Interviewer: The target is the bacterial CRISPR-associated endonuclease Cas1: MIKRIVEVSQAGTFLSVKLGQLVVRRDGQAVGQVPCEDIGVLLVDHTGVTYTHSVLTTLLEHGAAVVICNGQHHPAGMLMPMEGNSVQT

The starting antibody Fv, numbered sequentially along each chain, is: VH: QVQLQESGPGLVKPSQTLSLTCTVSGYSITSRSAWNWIRQHPGKGLEWIGYISYSGRTRYNPSLKSRVTISRDTSKNQFSLKLSSVTAADTAVYYCARAEGLTIYWGQGTLVTVSS VL: DVVMTQSPLSLPVTLGQPASISCRSSQSLSGSDAGYSLEWFQQRPGQSPRLLIYGVSNRASGVPDRFSGSGSGTDFTLKISRVEAEDVGVYYCYQNAYSPETFGQGTKLEIK

In silico complex, binder last:
Amino acid sequence: MIKRIVEVSQAGTFLSVKLGQLVVRRDGQAVGQVPCEDIGVLLVDHTGVTYTHSVLTTLLEHGAAVVICNGQHHPAGMLMPMEGNSVQT
Amino acid sequence: QVQLQESGPGLVKPSQTLSLTCTVSGYSITSRSAWNWIRQHPGKGLEWIGYISYSGRTRYNPSLKSRVTISRDTSKNQFSLKLSSVTAADTAVYYCARAEGLTIYWGQGTLVTVSS
Amino acid sequence: DVVMTQSPLSLPVTLGQPASISCRSSQSLSGSDAGYSLEWFQQRPGQSPRLLIYGVSNRASGVPDRFSGSGSGTDFTLKISRVEAEDVGVYYCYQNAYSPETFGQGTKLEIK
């Protein structure tokens, strides 16, 4: 299975997890969802994007990375899983 | 259109394994979703147990992780819950569920009583 | 785990009167003004729970405007401006700001 890079780059975007789905809200409205399993990298490329702690822990526990970009759209840092990835096939 | 239906024994003796199956119709369990178990204790709130993803990966509530196994049978379009070493504290209505956006699609729920 | 504590657990209400249900979280659910991960579910007798309020104060589709939510930080409230017979059931608060997702104990609303 090919993991996706999910880029979130619009102000007013709020991310949360509900029952295994990353829920994308913009300006209070749910505008989409992505199964957390699909995500290999969450790229946060706008300082106006917010997210819950659960987004971070859920993605990291799925073996995903989270990349935070600065105001010039360059990667400023990355969150990586503390435990090594294991394949559960 | 999508329907989830729980099935399994309504009475389980202490120390045994609780085993439930969710049959899904109108939607394939291999389609892009996560397939969840949630339980409702008498006089207490709802508790998320865990899920199995459309590709078969699992995630469990840490408080139950040592006793829980969620599995699936894609040929029957079913996913199942096993909870080992049950006690009276595991008496609850058990639901299977999936999320789509903000909406949760719930099964009807099945009461499982743990009693000698 | 984040503990969600509801008050009251049983709420007898006269038809047509207002009702108020309180929910307190053991950790703050607000990290920014952009979003709160506090929701309310309604479970009518014999039915599965359904989403009533999301993001503290936004009514889900099809939810009558007599339902409203408010709160911040650790303290949240669901209000029904005039209770109707169809409002009988159990109401749960829910958070998905922290893993695992957790629910309150429920508040049983009854017509007295």

Designer: Every structure and binding effect discussed here is computed, not measured.

Interviewer: What happens with valine in place of VL framework Tyr54 and threonine in place of VL Tyr94 in CDR-L3?

Designer: The pair is expected to hurt, so the starting design remains our reference, the best so far. VL Tyr54 rests against target Arg25 and hydrogen-bonds to the Gly28 backbone; valine hardly reaches either. VL Thr94 loses tyrosine's contact with target Lys18. Either loss could matter.

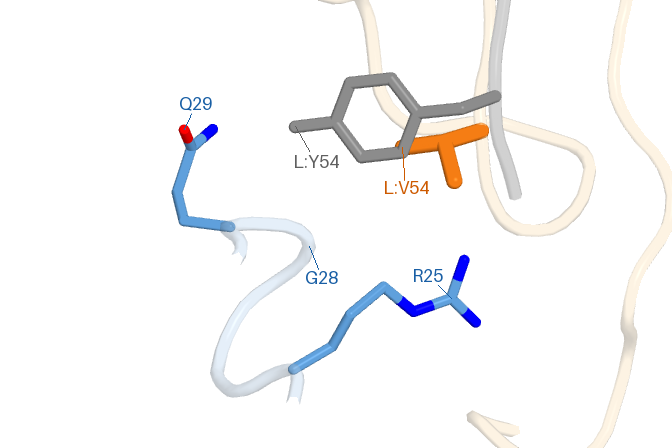
Valine (orange) in place of VL Tyr54 (gray), with target Arg25, Gly28 and Gln29 (blue). Here and below, any dashes link polar atoms that lie close in one sampled model; the discussion ignores those that don't recur across predictions.

Interviewer: And tyrosine in place of VH Arg32 in CDR-H1, with leucine in place of VL Ala97 in CDR-L3?

Designer: That variant is predicted to bind far more weakly. In the reference, VH Arg32 forms a salt bridge with target Asp38, and VL Ala97 bonds backbone to backbone with target His53 and Ser54. The variant cannot be placed reliably, so its contacts are unknown.

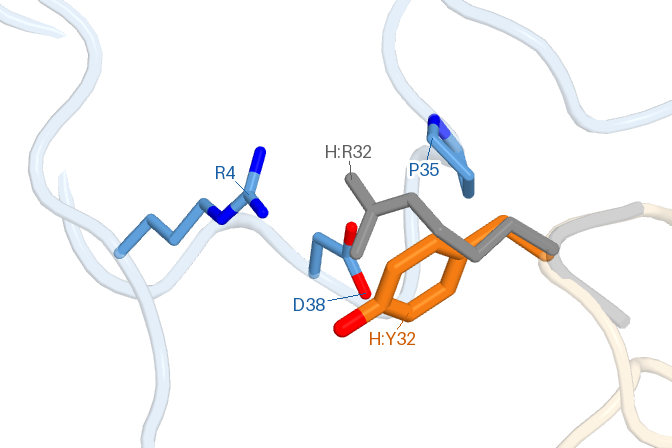
Tyrosine in place of VH Arg32, overlaid on the reference pose beside target Arg4, Pro35 and Asp38.

Interviewer: What about valine in place of VH Ala34 in CDR-H1 and serine in place of VL Gly35 in CDR-L1?

Designer: Together they are predicted to stabilize the complex, and both carry forward into a new reference. VH Val34 nestles against target Gly20, Gln21 and Pro35, where alanine only skims the surface. VL Ser35 makes fuller contact with target Phe14. Both plausibly fill small gaps.

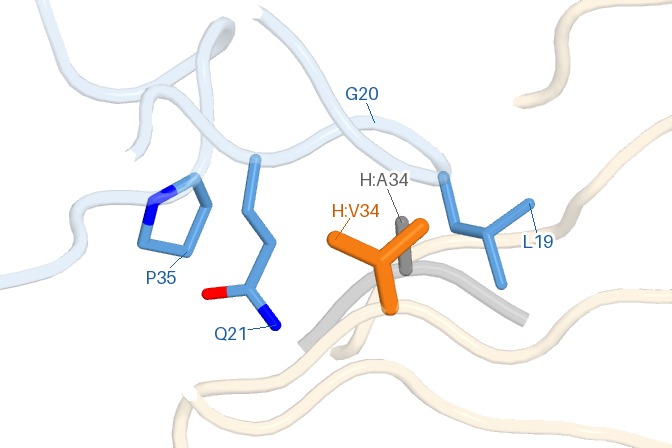
Valine in place of VH Ala34, with target Leu19, Gly20, Gln21 and Pro35.

Interviewer: Lysine in place of VH Arg59 in CDR-H2, plus threonine in place of VH Leu102 in CDR-H3?

Designer: Predicted binding is about the same, and the reference stays. Lysine keeps the salt bridge to target Glu61 but loses His62. Threonine preserves the backbone bond to target Lys18 and the contact with Ala30, while adding Arg25.

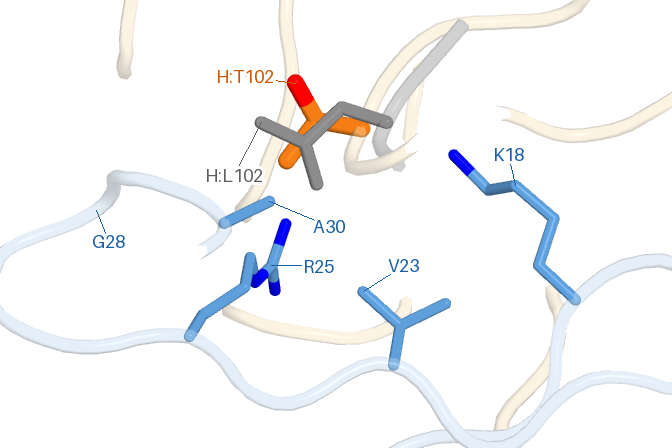
Threonine in place of VH Leu102, near target Lys18, Arg25 and Ala30.

Interviewer: How about alanine in place of VH Gly101 in CDR-H3 and leucine in place of VL Glu101 in CDR-L3?

Designer: This is far inferior by the score, and no dependable arrangement emerges. The glycine's backbone bonds to target Gln33, while the glutamate lies against target Lys18 and Leu19 and bonds to the Leu19 backbone. Leucine's side chain cannot hydrogen-bond, and alanine may restrict the loop, but both explanations are inferences.

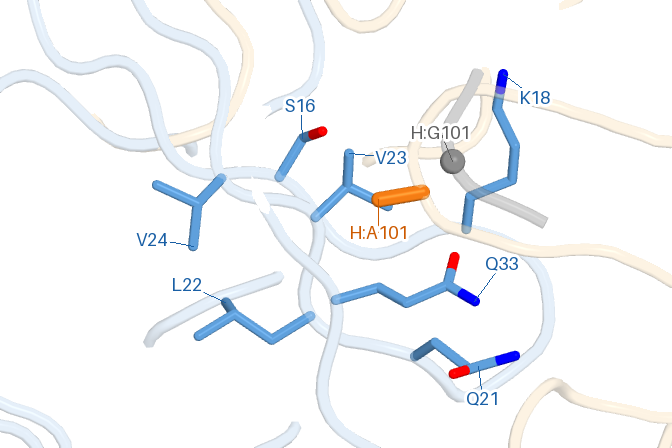
Alanine in place of VH Gly101, overlaid on the reference pose near target Lys18, Gln21 and Gln33.

Interviewer: Proline in place of VH Ser53 in CDR-H2, with glutamine in place of VL Tyr94?

Designer: These swaps are expected to hurt badly. Proline touches target Glu37 but lacks serine's hydroxyl to bond with it. Glutamine, like tyrosine in this reference, only brushes target Lys18. Elsewhere, VH Leu102 loses its backbone bond to that lysine.

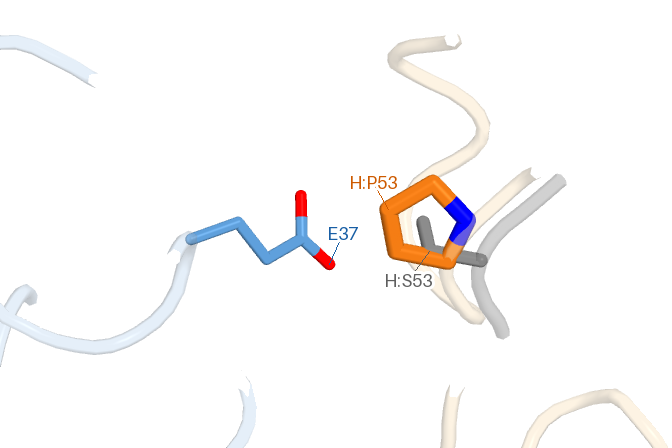
Proline in place of VH Ser53, beside target Glu37.

Interviewer: What if tyrosine in place of VH Arg32 comes with serine in place of VH Gly101?

Designer: Much weaker binding is predicted. Tyrosine keeps contact with target Pro35 but gives up the Asp38 salt bridge. Serine retains the backbone bond to target Gln33, so any cost there is not apparent from the contacts.

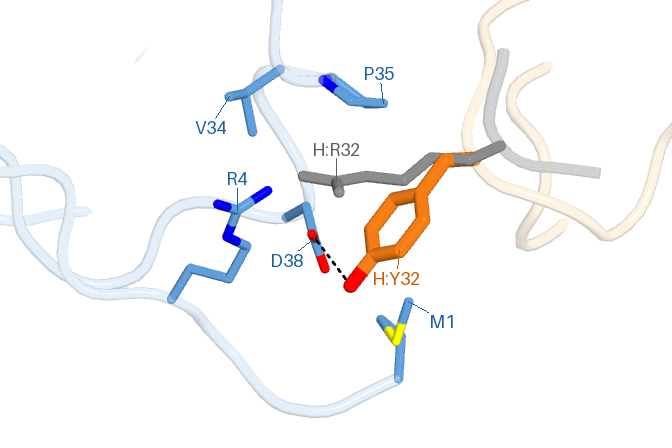
Tyrosine in place of VH Arg32, with target Arg4, Pro35 and Asp38.

Interviewer: And proline in place of VH Ser33 in CDR-H1, with phenylalanine in place of VL Glu39 in CDR-L1?

Designer: They are predicted to destabilize the complex greatly. The glutamate's salt bridge to target Lys18 disappears, the binder shifts, and phenylalanine meets target Ile2 instead. Proline loses serine's faint contacts, and VH Asn36 no longer bonds to the target Leu19 backbone. The lost charge pair may help position the binder, though proline could also disturb its loop.

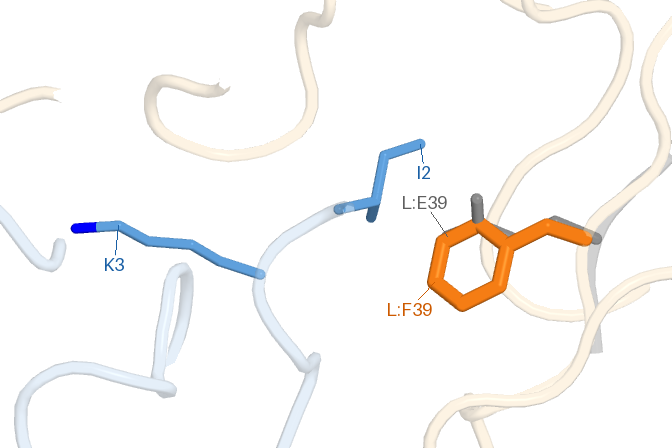
Phenylalanine in place of VL Glu39, near target Ile2 and Lys3, with the reference binder overlaid on the new pose.

Interviewer: Within CDR-H1, what about isoleucine in place of VH Arg32 and tyrosine in place of VH Asn36?

Designer: By the score it is far inferior, with no trustworthy placement. Isoleucine cannot form arginine's salt bridge to target Asp38, and tyrosine may be too bulky where asparagine bonds to the target Leu19 backbone.

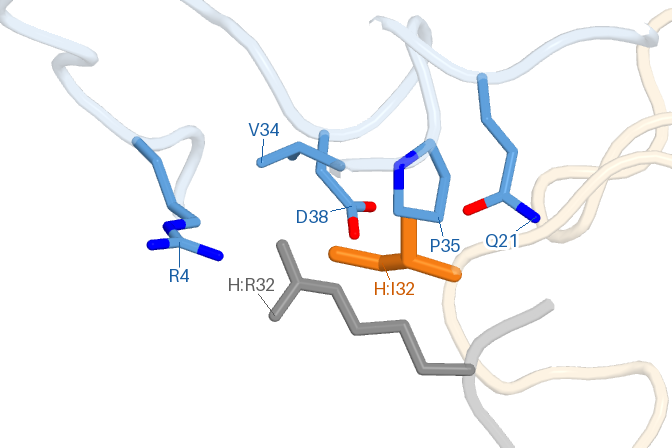
Isoleucine in place of VH Arg32, overlaid on the reference pose near target Arg4, Pro35 and Asp38.

Interviewer: Aspartate in place of VL Ser37 in CDR-L1, and phenylalanine in place of VL Tyr98 in CDR-L3?

Designer: The prediction is essentially level, so neither is kept. Where serine makes only glancing contacts, aspartate meets target Phe14, hydrogen-bonds to Ser16 and forms a salt bridge with Arg25. Phenylalanine keeps tyrosine's contact with target His53. The cost of stripping water from a charge may offset the new bonds.

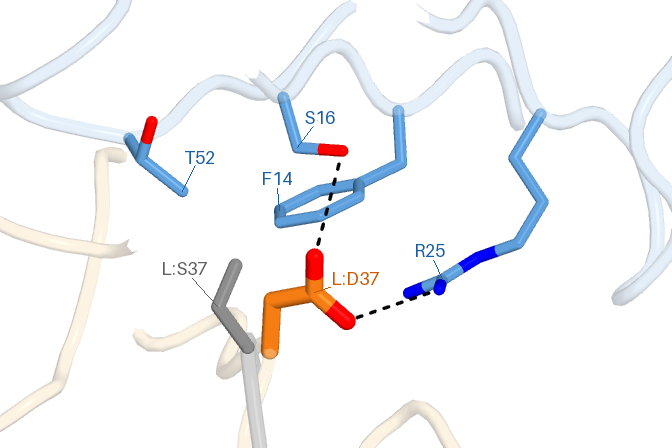
Aspartate in place of VL Ser37, with target Phe14, Ser16 and Arg25.

Interviewer: What comes of histidine in place of VH Thr58 in CDR-H2 and isoleucine in place of VL Glu101?

Designer: The variant is predicted to bind much more weakly. Neither residue at VH position 58 holds contact with the target. Isoleucine loses glutamate's contact with target Lys18 and its bond to the Leu19 backbone, making it the likelier cause, though it is not tested alone.

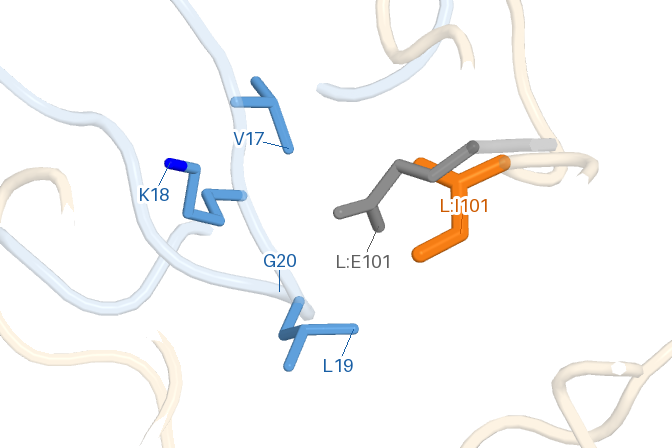
Isoleucine in place of VL Glu101, beside target Lys18 and Leu19.

Interviewer: In CDR-L1, histidine in place of VL Tyr36 and alanine in place of VL Ser37?

Designer: Little change is expected, and the reference stands. Both positions only graze the area around target Phe14, before and after, which may explain their tolerance.

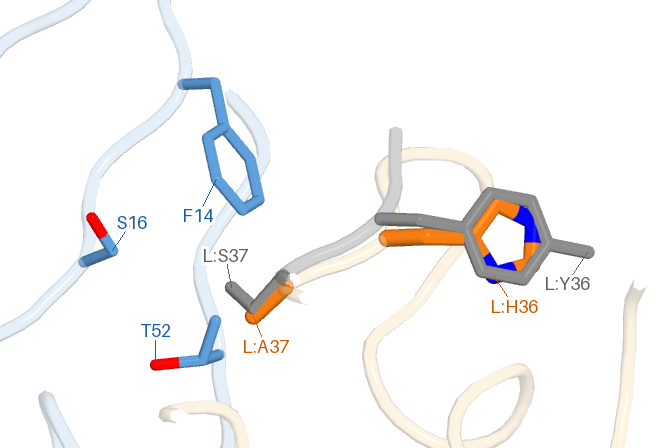
Histidine in place of VL Tyr36 and alanine in place of VL Ser37, near target Phe14, Ser16 and Thr52.

Interviewer: Suppose tyrosine in place of VH Arg32 is paired with phenylalanine in place of VL Tyr98?

Designer: That is expected to hurt. The new tyrosine hydrogen-bonds to target Arg4 and Asp38 and removes a positive charge near Arg4, while phenylalanine still lies against target His53. It looks attractive, but the Asp38 salt bridge is gone. Every variant replacing VH Arg32 fares worse, suggesting that the charge pair outweighs the nearby repulsion.

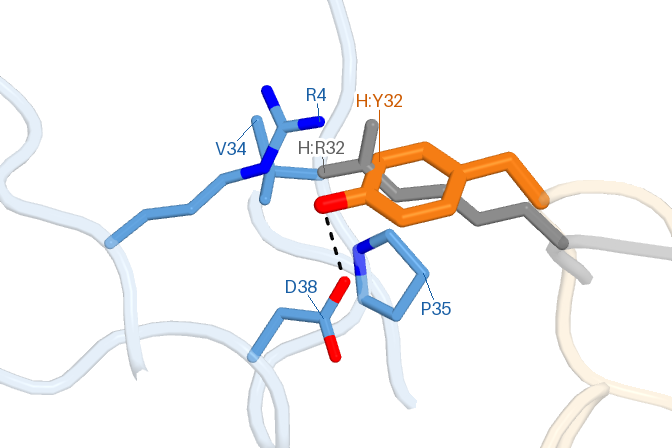
Tyrosine in place of VH Arg32, among target residues Arg4, Val34, Pro35 and Asp38.

Interviewer: Arginine in place of VH Ser55 in CDR-H2, with asparagine in place of VL Tyr94?

Designer: The combination is predicted to destabilize the complex. Arginine trades serine's hydrogen bond to target Glu37 for salt bridges with Glu37 and Asp38. Asparagine scarcely reaches target Lys18. VL Glu101 gains a salt bridge to that lysine but loses its bond to target Leu19, and VH Leu102 loses its bond to the lysine. That rearrangement may outweigh the added charge pairs.

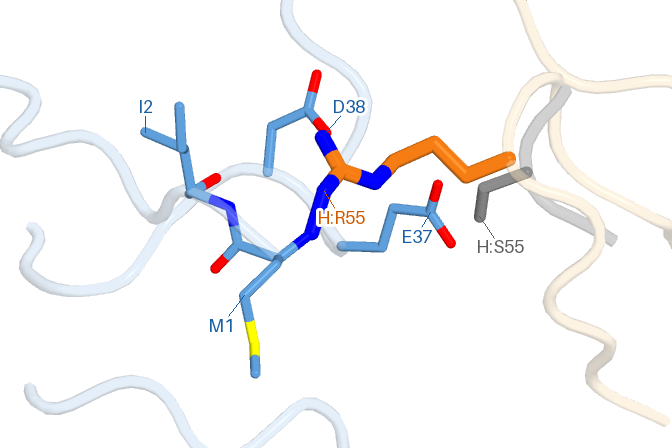
Arginine in place of VH Ser55, with target Met1, Glu37 and Asp38.

Interviewer: And valine in place of VH Thr58, with serine in place of VL Gly31 in CDR-L1?

Designer: It roughly ties by the score, so neither swap is retained. Neither position engages the target consistently, with the old residue or the new.

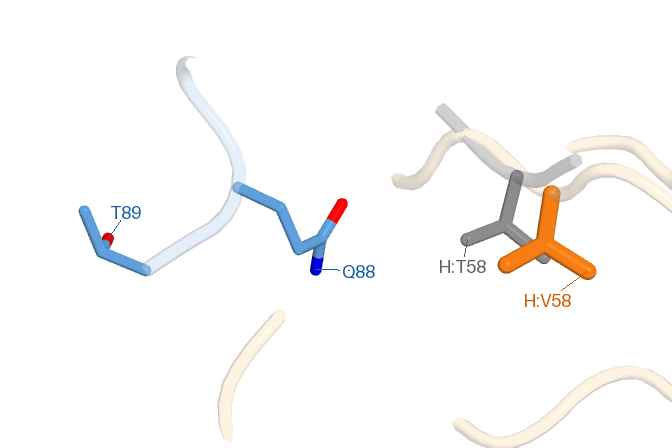
Valine in place of VH Thr58, shown with target Gln88 and Thr89.

Interviewer: In CDR-L3, what about aspartate in place of VL Tyr94 and methionine in place of VL Asn96?

Designer: Weaker binding is predicted. Aspartate stays at the fringe of target Lys18 without forming a salt bridge. Methionine leans on that lysine and keeps the backbone bond to target Ser54, but loses asparagine's bond to the target Val17 backbone. VH Leu102 again loses its bond to the lysine.

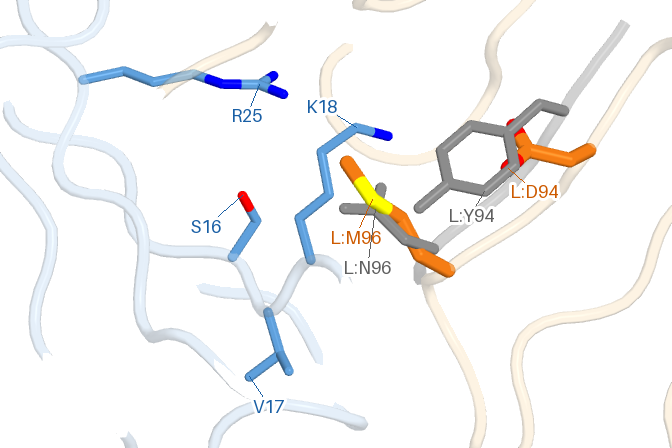
Methionine in place of VL Asn96 and aspartate in place of VL Tyr94, near target Val17 and Lys18.

Interviewer: Lysine in place of VH Arg59, now with isoleucine in place of VL Ser32 in CDR-L1?

Designer: Predicted binding hardly moves, leaving the reference in place. Lysine again keeps the salt bridge to target Glu61 while losing His62, so a positive charge seems sufficient there. Isoleucine makes less contact with target Thr50 than serine does.

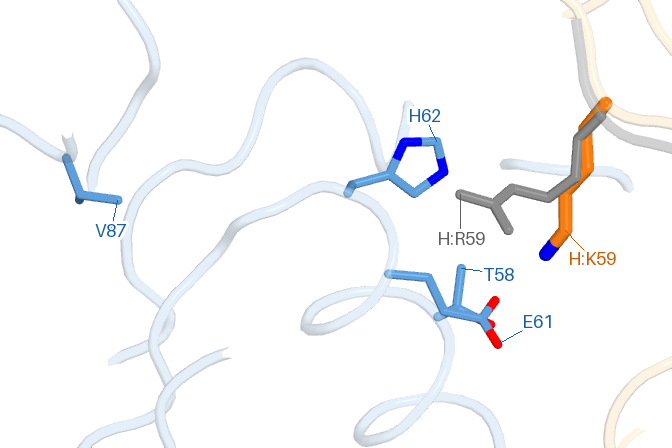
Lysine in place of VH Arg59, with target Thr58, Glu61 and His62.

Interviewer: What about proline in place of VH Ala99 in CDR-H3, with alanine in place of VL Ser37?

Designer: This variant is predicted to bind more tightly and becomes the reference. Proline keeps alanine's contacts with target Lys18 and Leu19 and its backbone bond to Gln21, and now also presses against Gln21. VH Trp48 gains contact with target Leu19, while VL Ala37 remains peripheral. Proline's ring may fill space and steady the loop, although neither swap is tested alone.

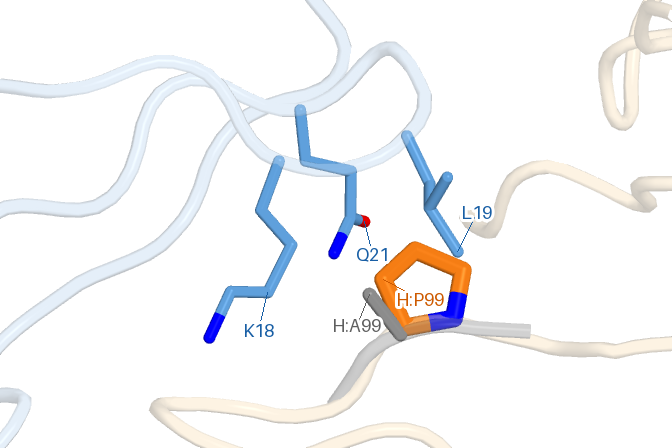
Proline in place of VH Ala99, with target Lys18, Leu19 and Gln21.

Interviewer: Which design comes out best overall?

Designer: The one carrying VH Val34, VH Pro99, VL Ser35 and VL Ala37. It is superior to the start by the score, and its interface is predicted with moderate confidence. Its sequence is: VH: QVQLQESGPGLVKPSQTLSLTCTVSGYSITSRSVWNWIRQHPGKGLEWIGYISYSGRTRYNPSLKSRVTISRDTSKNQFSLKLSSVTAADTAVYYCARPEGLTIYWGQGTLVTVSS VL: DVVMTQSPLSLPVTLGQPASISCRSSQSLSGSDASYALEWFQQRPGQSPRLLIYGVSNRASGVPDRFSGSGSGTDFTLKISRVEAEDVGVYYCYQNAYSPETFGQGTKLEIK

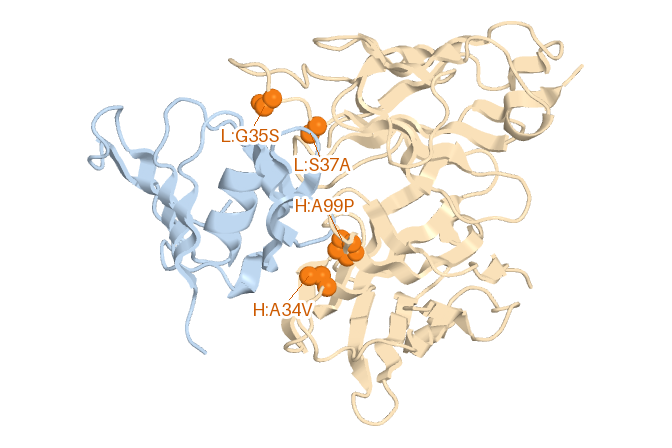
The final complex, with the target pale blue, the binder pale orange and side chains that differ from the start as orange spheres.

Interviewer: So what does this target want from a binder?

Designer: The predictions favor a close fit around target Lys18 and Leu19. That means acidic side chains at VL Glu39 and VL Glu101, small amides at VH Asn36 and VL Asn96 to bond with the target's backbone, and nonpolar surface from VH Ile38, Trp48, Tyr51, Pro99 and Ile104.

On the target's acidic residues, they favor VH Arg32 for Asp38, the small hydroxyls of VH Ser53 and Ser55 for Glu37, and arginine or lysine at VH position 59 for Glu61. The predicted gains accompany modest enlargements beside target Gln21 and Phe14 that leave the contacts around Lys18 and Leu19 largely intact.

They disfavor variants that make those VL glutamates hydrophobic, put proline at VH position 33 or 53, or replace VH Arg32, VH Asn36, VH Gly101, VL Tyr54, VL Tyr94, VL Asn96 or VL Ala97. Because the swaps come in pairs, blame for any single one remains uncertain. Overall, the predictions favor preserving existing salt bridges and backbone hydrogen bonds, then filling the small spaces beside them.